Interviewer: How does a binder grip a site where greasy side chains lie among charged glutamates, covering the former without stranding the latter away from water? Our target is a lipid/polyisoprenoid-binding YceI-like domain-containing protein from Polynucleobacter.

Target: MRNNVSFFRKGLVAILAMTLSASLYAVEYSSIDVAKSKITFTTKLMGSKLAGGFGKFSGKVSFNPDEPEKAKASLMIDIASFNAGGEELQEEAKGKDWFSTKLYPNAIFTSDAVKVTGPNSLEIHGSLAIKGKSLPVVIAAKYQTQGKQIIFDASFQLLRLDYGLGAGNWADTSAISNEVPVKVNLVLNQK

Starting nanobody: QVQLVESGGGLVQTGGSLRLSCAASGRTSGLKGMGWFRQAPGKEREFVSSINWSDGTTFYANSVKGRFTISRDNAKNTVYLQMNSLKAEDTAVYYCAATLIKLRGGPNEEFYAYWGQGTQVTVSS

Here is the predicted structure of the unmutated complex.
Amino acid sequence: MRNNVSFFRKGLVAILAMTLSASLYAVEYSSIDVAKSKITFTTKLMGSKLAGGFGKFSGKVSFNPDEPEKAKASLMIDIASFNAGGEELQEEAKGKDWFSTKLYPNAIFTSDAVKVTGPNSLEIHGSLAIKGKSLPVVIAAKYQTQGKQIIFDASFQLLRLDYGLGAGNWADTSAISNEVPVKVNLVLNQK
Amino acid sequence: QVQLVESGGGLVQTGGSLRLSCAASGRTSGLKGMGWFRQAPGKEREFVSSINWSDGTTFYANSVKGRFTISRDNAKNTVYLQMNSLKAEDTAVYYCAATLIKLRGGPNEEFYAYWGQGTQVTVSS
Repeated sequence: MRNNVSFFRKGLVAILAMTLSASLYAVEYSSIDVAKSKITFTTKLMGSKLAGGFGKFSGKVSFNPDEPEKAKASLMIDIASFNAGGEELQEEAKGKDWFSTKLYPNAIFTSDAVKVTGPNSLEIHGSLAIKGKSLPVVIAAKYQTQGKQIIFDASFQLLRLDYGLGAGNWADTSAISNEVPVKVNLVLNQK
Repeated sequence: QVQLVESGGGLVQTGGSLRLSCAASGRTSGLKGMGWFRQAPGKEREFVSSINWSDGTTFYANSVKGRFTISRDNAKNTVYLQMNSLKAEDTAVYYCAATLIKLRGGPNEEFYAYWGQGTQVTVSS
């Protein structure tokens, strides 16, 4: 009887240890590697293709590949880090007809729901605030785990006029498209 | 939204002078600058000169520096190109163009939102 209780107690401890070890291996990705991450866009300016991006951004992300629908993300994009087409376009973009960066230095994305759409595929619902206006967005994303990092490839179409980006003569969509494809490559480190 | 009308082109002998004018009308309050481009037969359109509206800063192609002078009349929304010491290689269609972007240097054709129909300049010997 005492030997059977000792064996059962050793077996129970081993099971608990394995259960705790499994819990310690639950993986969460939360630290943005900004140097490996990109926020980019493309558009047409006067019929010519223009590509650009934002070089400074930060955020809080929580992602567990085992529970992807519980993911949360918020990103803050430094609008002054805008880079496209050289100094002339960058100065225009900072002005009141565009981003008005003195009044609105940051764009802010905040997620509110995540839906699984397939293997390593997500639909991220949230709000995007630009130039003082917050609008709902739906972002298609795919991810791939690479060791201690996870890489998200996400995209959506920004409708610039809904945010008041491009006032006056710039509202003419033949000069520059209303639709602006945005791509986000986000690299997260394991917690 | 902006119309540009060039005038002052024509036939002139080598060493002569012409003055081009370009009047802007319509929604002109957003204009940040105006300039001149030219296209000779069988060649790509090339930059000639431009001027910023707010500070009057001017830019010139190397091929016209010292011979051409751009000026403006903001009250009339008009730019002028004074062309002196004309050469056969100045023969081209001259286009007026206007930009919504403040110019900082080098001529970037894609910055010009509005274009005139062009005026012919012919320099004969």

Designer: Every structure and binding effect here is computed, not measured. Numbering runs sequentially along each chain, without an antibody scheme. The binder mainly uses its CDR3 loop to reach the target's helical Glu88, Leu89, Asn169 and Trp170.

Interviewer: What does L100I do in CDR3?

Designer: It comes out far behind the start in the prediction. The binder's Leu100 rests against the target's Asn169 and Trp170, but with isoleucine no reliable pose emerges. Branching next to the backbone may suit this loop poorly.

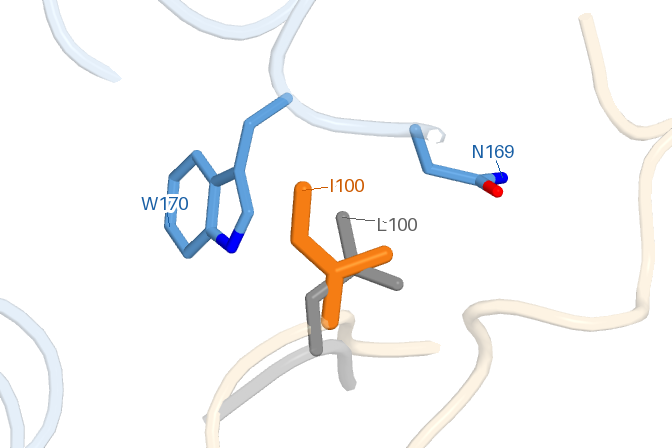
L100I beside target Asn169 and Trp170, with the old side chain gray, the new one orange and target residues blue. In every panel, a dashed line is a polar contact in that particular model; a bond that most other predictions lack is treated as absent in the text.

Interviewer: And G30H in CDR1 with L103G in CDR3?

Designer: The modelled interaction gets much weaker. Originally, binder Gly30 grazes target Asn169 and binder Leu103 grazes target Glu88; the variant has no dependable placement. Exchanging glycines may alter loop shape, though neither mutation is isolated.

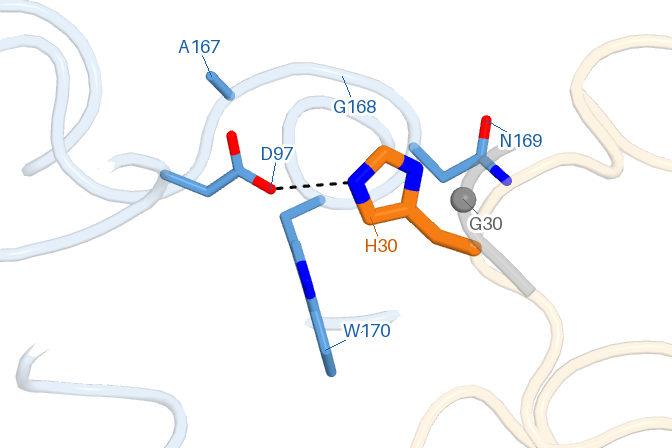
G30H near target Asp97, Ala167, Gly168, Asn169 and Trp170.

Interviewer: What about L100I with Y114N?

Designer: This pair falls far behind in the prediction. Tyr114 in CDR3 hydrogen-bonds to target Asn169, and the shorter asparagine might not reach. The new pose is uncertain, however, and L100I alone is already costly.

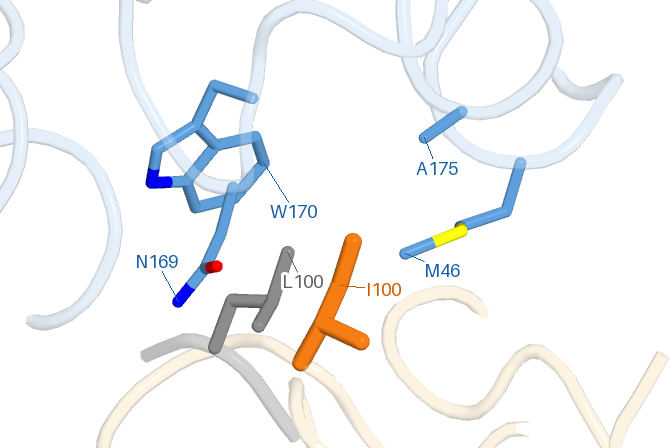
L100I with target Met46, Asn169, Trp170 and Ala175.

Interviewer: How do I101D and R104Y fare in CDR3?

Designer: They leave the modelled interaction much weaker, with no trustworthy pose. Binder Ile101 lies against target Glu88, Leu89 and Trp170, while binder Arg104 forms a salt bridge with target Glu91. Adding negative charge and removing positive charge probably suits this acidic patch badly.

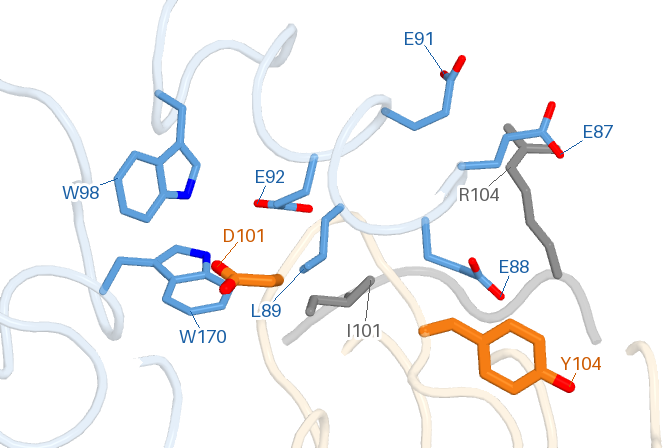
I101D and R104Y laid onto the earlier pose, near target Glu88, Leu89, Glu91 and Trp170.

Interviewer: And I101L with A113L?

Designer: That variant comes out ahead in the prediction and becomes the running best. Leu101 keeps isoleucine's partners and adds target Glu92. Farther along CDR3, Ala113 meets only target Met46, whereas Leu113 also reaches Leu45 and Trp170. Fuller hydrophobic burial is a plausible reason, but the credit cannot be divided.

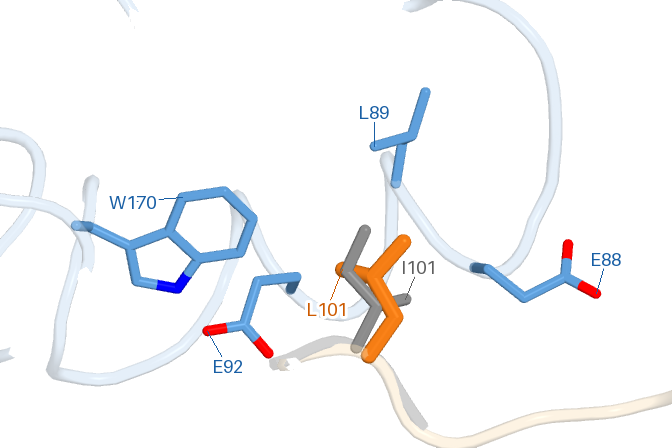
I101L among target Glu88, Leu89, Glu92 and Trp170.

Interviewer: On that background, what about L100I with E110R?

Designer: The prediction puts it far behind the running best. Ile100 still meets target Asn169 and Trp170. In CDR3, Glu110 brushes target Leu45, and Arg110 only skims that residue and its neighbours. These contacts don't explain the drop.

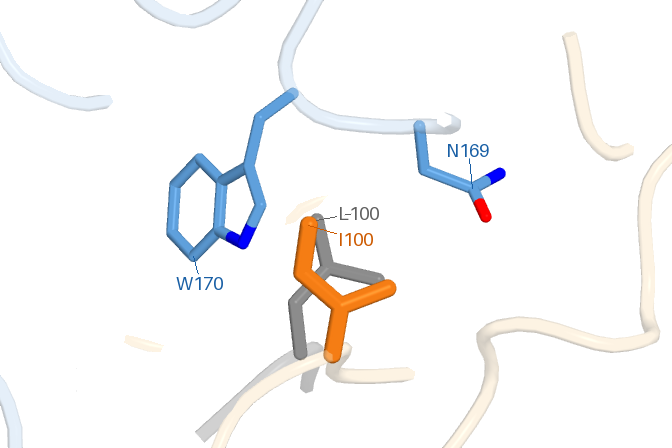
L100I next to target Asn169 and Trp170.

Interviewer: And L100I with G105N?

Designer: Again the modelled interaction gets much weaker. Position 100 keeps its partners, and CDR3 position 105 hardly reaches target Glu88 either way. Binder Leu113 loses its packing against target Trp170, suggesting a disturbance that spreads along the loop.

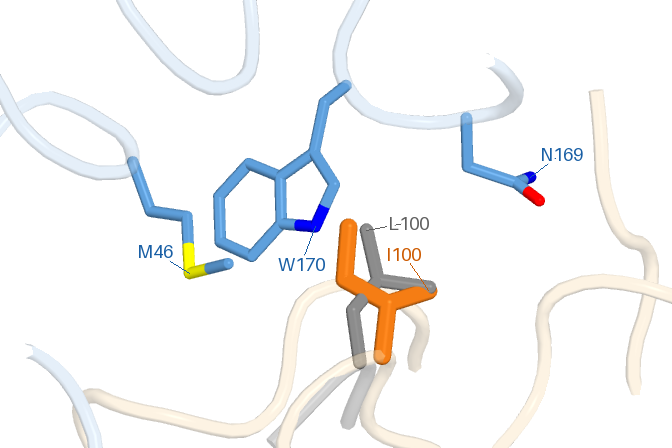
L100I with target Met46, Asn169 and Trp170.

Interviewer: What does L100P do?

Designer: The modelled interaction gets stronger, so proline joins the running best. Like leucine, it sits against target Asn169 and Trp170. Binder Glu110 now settles against target Leu45 and Ser48, and binder Tyr114 gains packing against target Asn169 as binder Arg27 loses it. Proline's ring restricts the backbone and may favor a better-fitting loop.

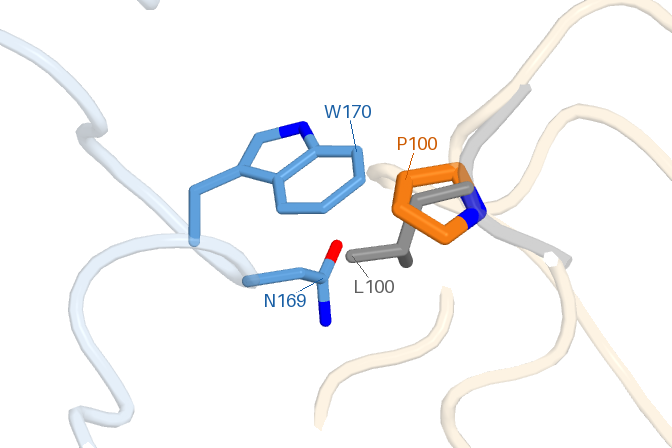
L100P beside target Asn169 and Trp170.

Interviewer: How about Y112W with L113I in CDR3?

Designer: It lands far behind in the prediction, without a credible pose. In the running best, Tyr112 just brushes target Met46, while Leu113 nestles among the target's Met46, Asn169, Trp170 and Ala175. A larger ring or altered branching could spoil that fit.

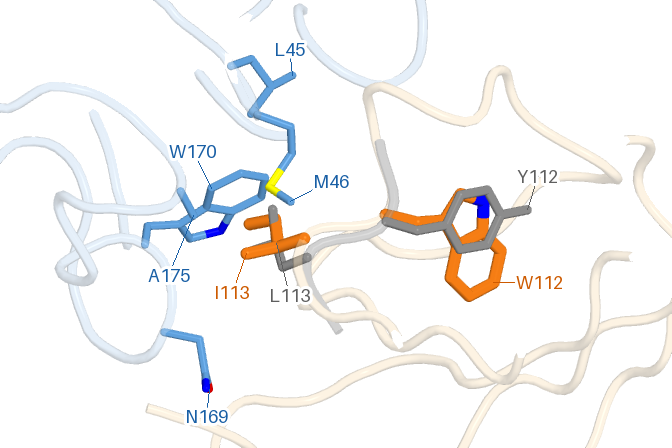
Y112W and L113I near target Leu45, Met46, Asn169, Trp170 and Ala175.

Interviewer: And R27K in CDR1 with F111I in CDR3?

Designer: Together they make the modelled interaction far weaker. Arg27's backbone hydrogen-bonds to target Asn169, which Lys27 scarcely reaches. Phe111 covers target Leu45, Glu88 and Leu89; Ile111 keeps only Glu88. Binder Asn108 gains a hydrogen bond to target Gly85's backbone, but the binder also loses Arg104's bridge to Glu91 and Tyr114's hold on Asn169. The losses probably outweigh that gain.

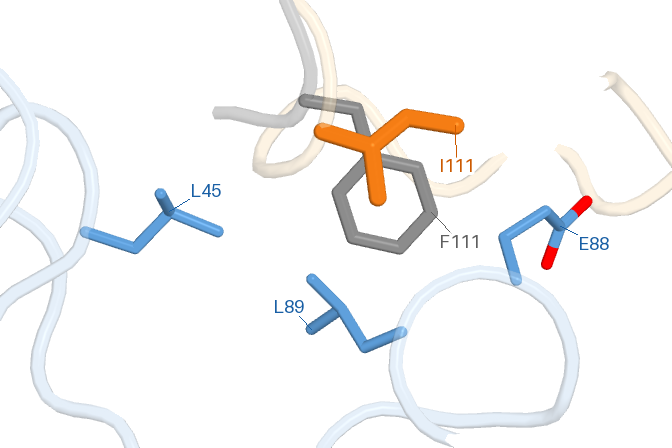
F111I with target Leu45, Glu88 and Leu89.

Interviewer: What happens with P100A?

Designer: Alanine comes out far behind in the prediction. Proline's packing against target Asn169 and Trp170 gives way to no lasting contact, and the pose shifts. Binder Glu110, Leu113 and Tyr114 each lose some packing too, consistent with proline organizing the loop.

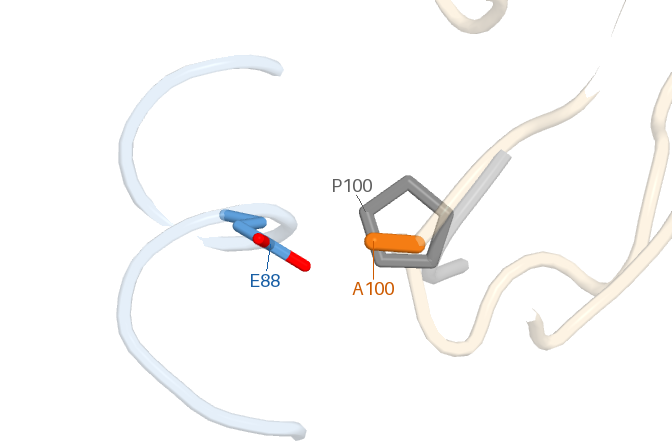
P100A with target Glu88, the old binder laid onto the new pose.

Interviewer: And G30L with L31M in CDR1?

Designer: A much weaker modelled interaction results. Both original residues only skim target Asn169, and the variant cannot be placed reliably, so the contacts offer little explanation.

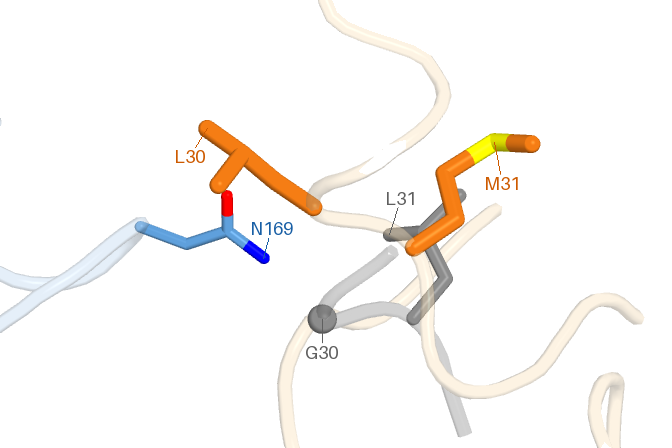
G30L and L31M near target Asn169.

Interviewer: What about P100S?

Designer: Serine ends up far behind in the prediction, with no convincing pose. Small and polar, it offers neither proline's backbone restraint nor its nonpolar surface against target Asn169 and Trp170. Either loss could matter.

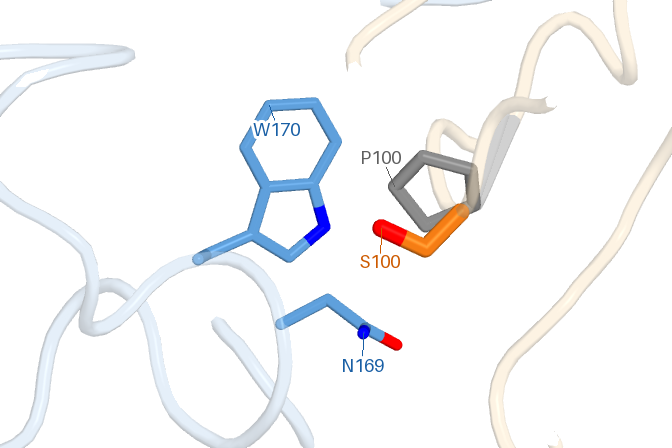
P100S laid onto the earlier pose, beside target Asn169 and Trp170.

Interviewer: How do K102R and F111Y fare?

Designer: They strengthen the modelled interaction, and both enter the running best. At CDR3 position 102, arginine, like lysine, only grazes target Glu88 and Glu91. Tyr111 preserves phenylalanine's packing and adds a hydrogen bond to the backbone of Gly86, in a target loop. The added hydroxyl offers an explanation, but no variant separates the mutations.

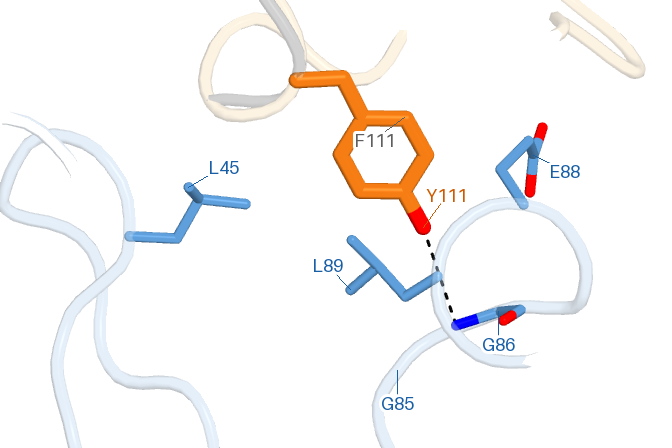
F111Y among target Leu45, Gly85, Gly86, Glu88 and Leu89.

Interviewer: And Y114D?

Designer: The prediction leaves it far behind, its pose unresolved. Binder Tyr114 both leans on and hydrogen-bonds to target Asn169. Aspartate is probably too short to do the same, and its charge is costly to bury.

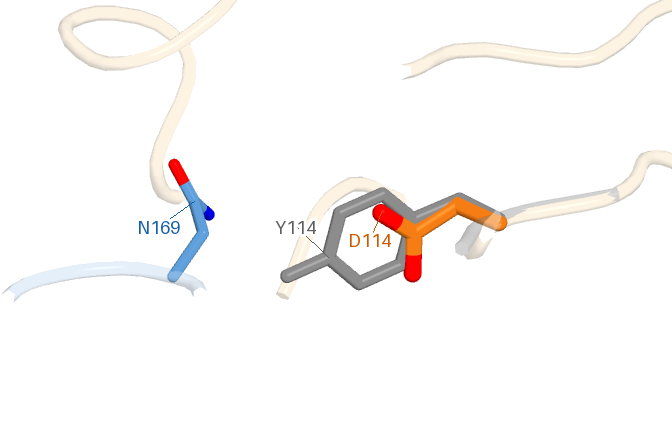
Y114D laid onto the earlier pose, beside target Asn169.

Interviewer: What does E110Y do?

Designer: It comes out about level in the prediction, so the running best keeps glutamate. Glu110 lies against the target's strand residues Leu45 and Ser48; tyrosine keeps Ser48 and trades Leu45 for Met46, apparently an even exchange.

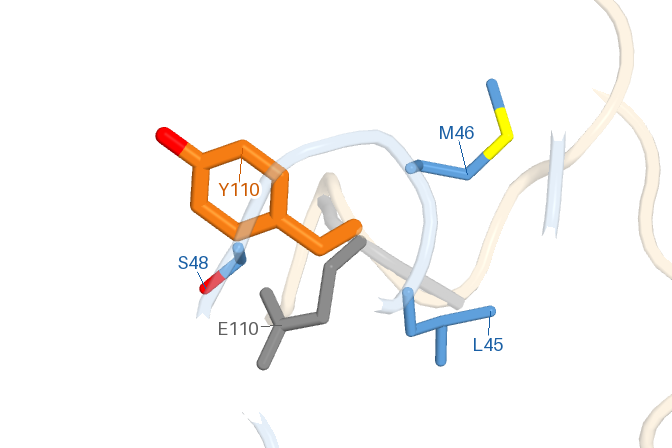
E110Y with target Leu45, Met46 and Ser48.

Interviewer: Which design is best overall?

Designer: The one carrying L100P, I101L, K102R, F111Y and A113L. It comes out far ahead of the start in the prediction, with a confidently modelled interface.

Final nanobody: QVQLVESGGGLVQTGGSLRLSCAASGRTSGLKGMGWFRQAPGKEREFVSSINWSDGTTFYANSVKGRFTISRDNAKNTVYLQMNSLKAEDTAVYYCAATPLRLRGGPNEEYYLYWGQGTQVTVSS

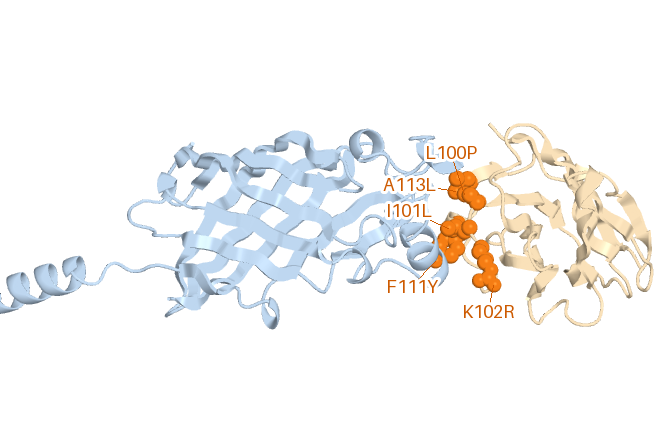
The final complex, with the target pale blue, the binder pale orange and side chains that differ from the start as orange spheres.

Interviewer: So what does this target want from a binder?

Designer: The predictions favor a CDR3 that fits the nonpolar surface closely: proline at 100 and leucines at 101 and 113 around target Trp170, plus tyrosine at 111 covering target Leu45 and Leu89 while bonding to Gly86. Of those gains, only proline's is isolated. They also favor keeping the binder's polar partners: Lys32 for target Glu92, Arg104 for target Glu87 and Glu91, and Tyr114 and the Arg27 backbone for target Asn169. Binder position 110 accepts glutamate or tyrosine.

They disfavor isoleucine, alanine or serine at 100 and aspartate at 114. Paired mutations suggest, less firmly, avoiding bulk at 30, isoleucine at 111 or 113, and added negative charge facing the acidic helix.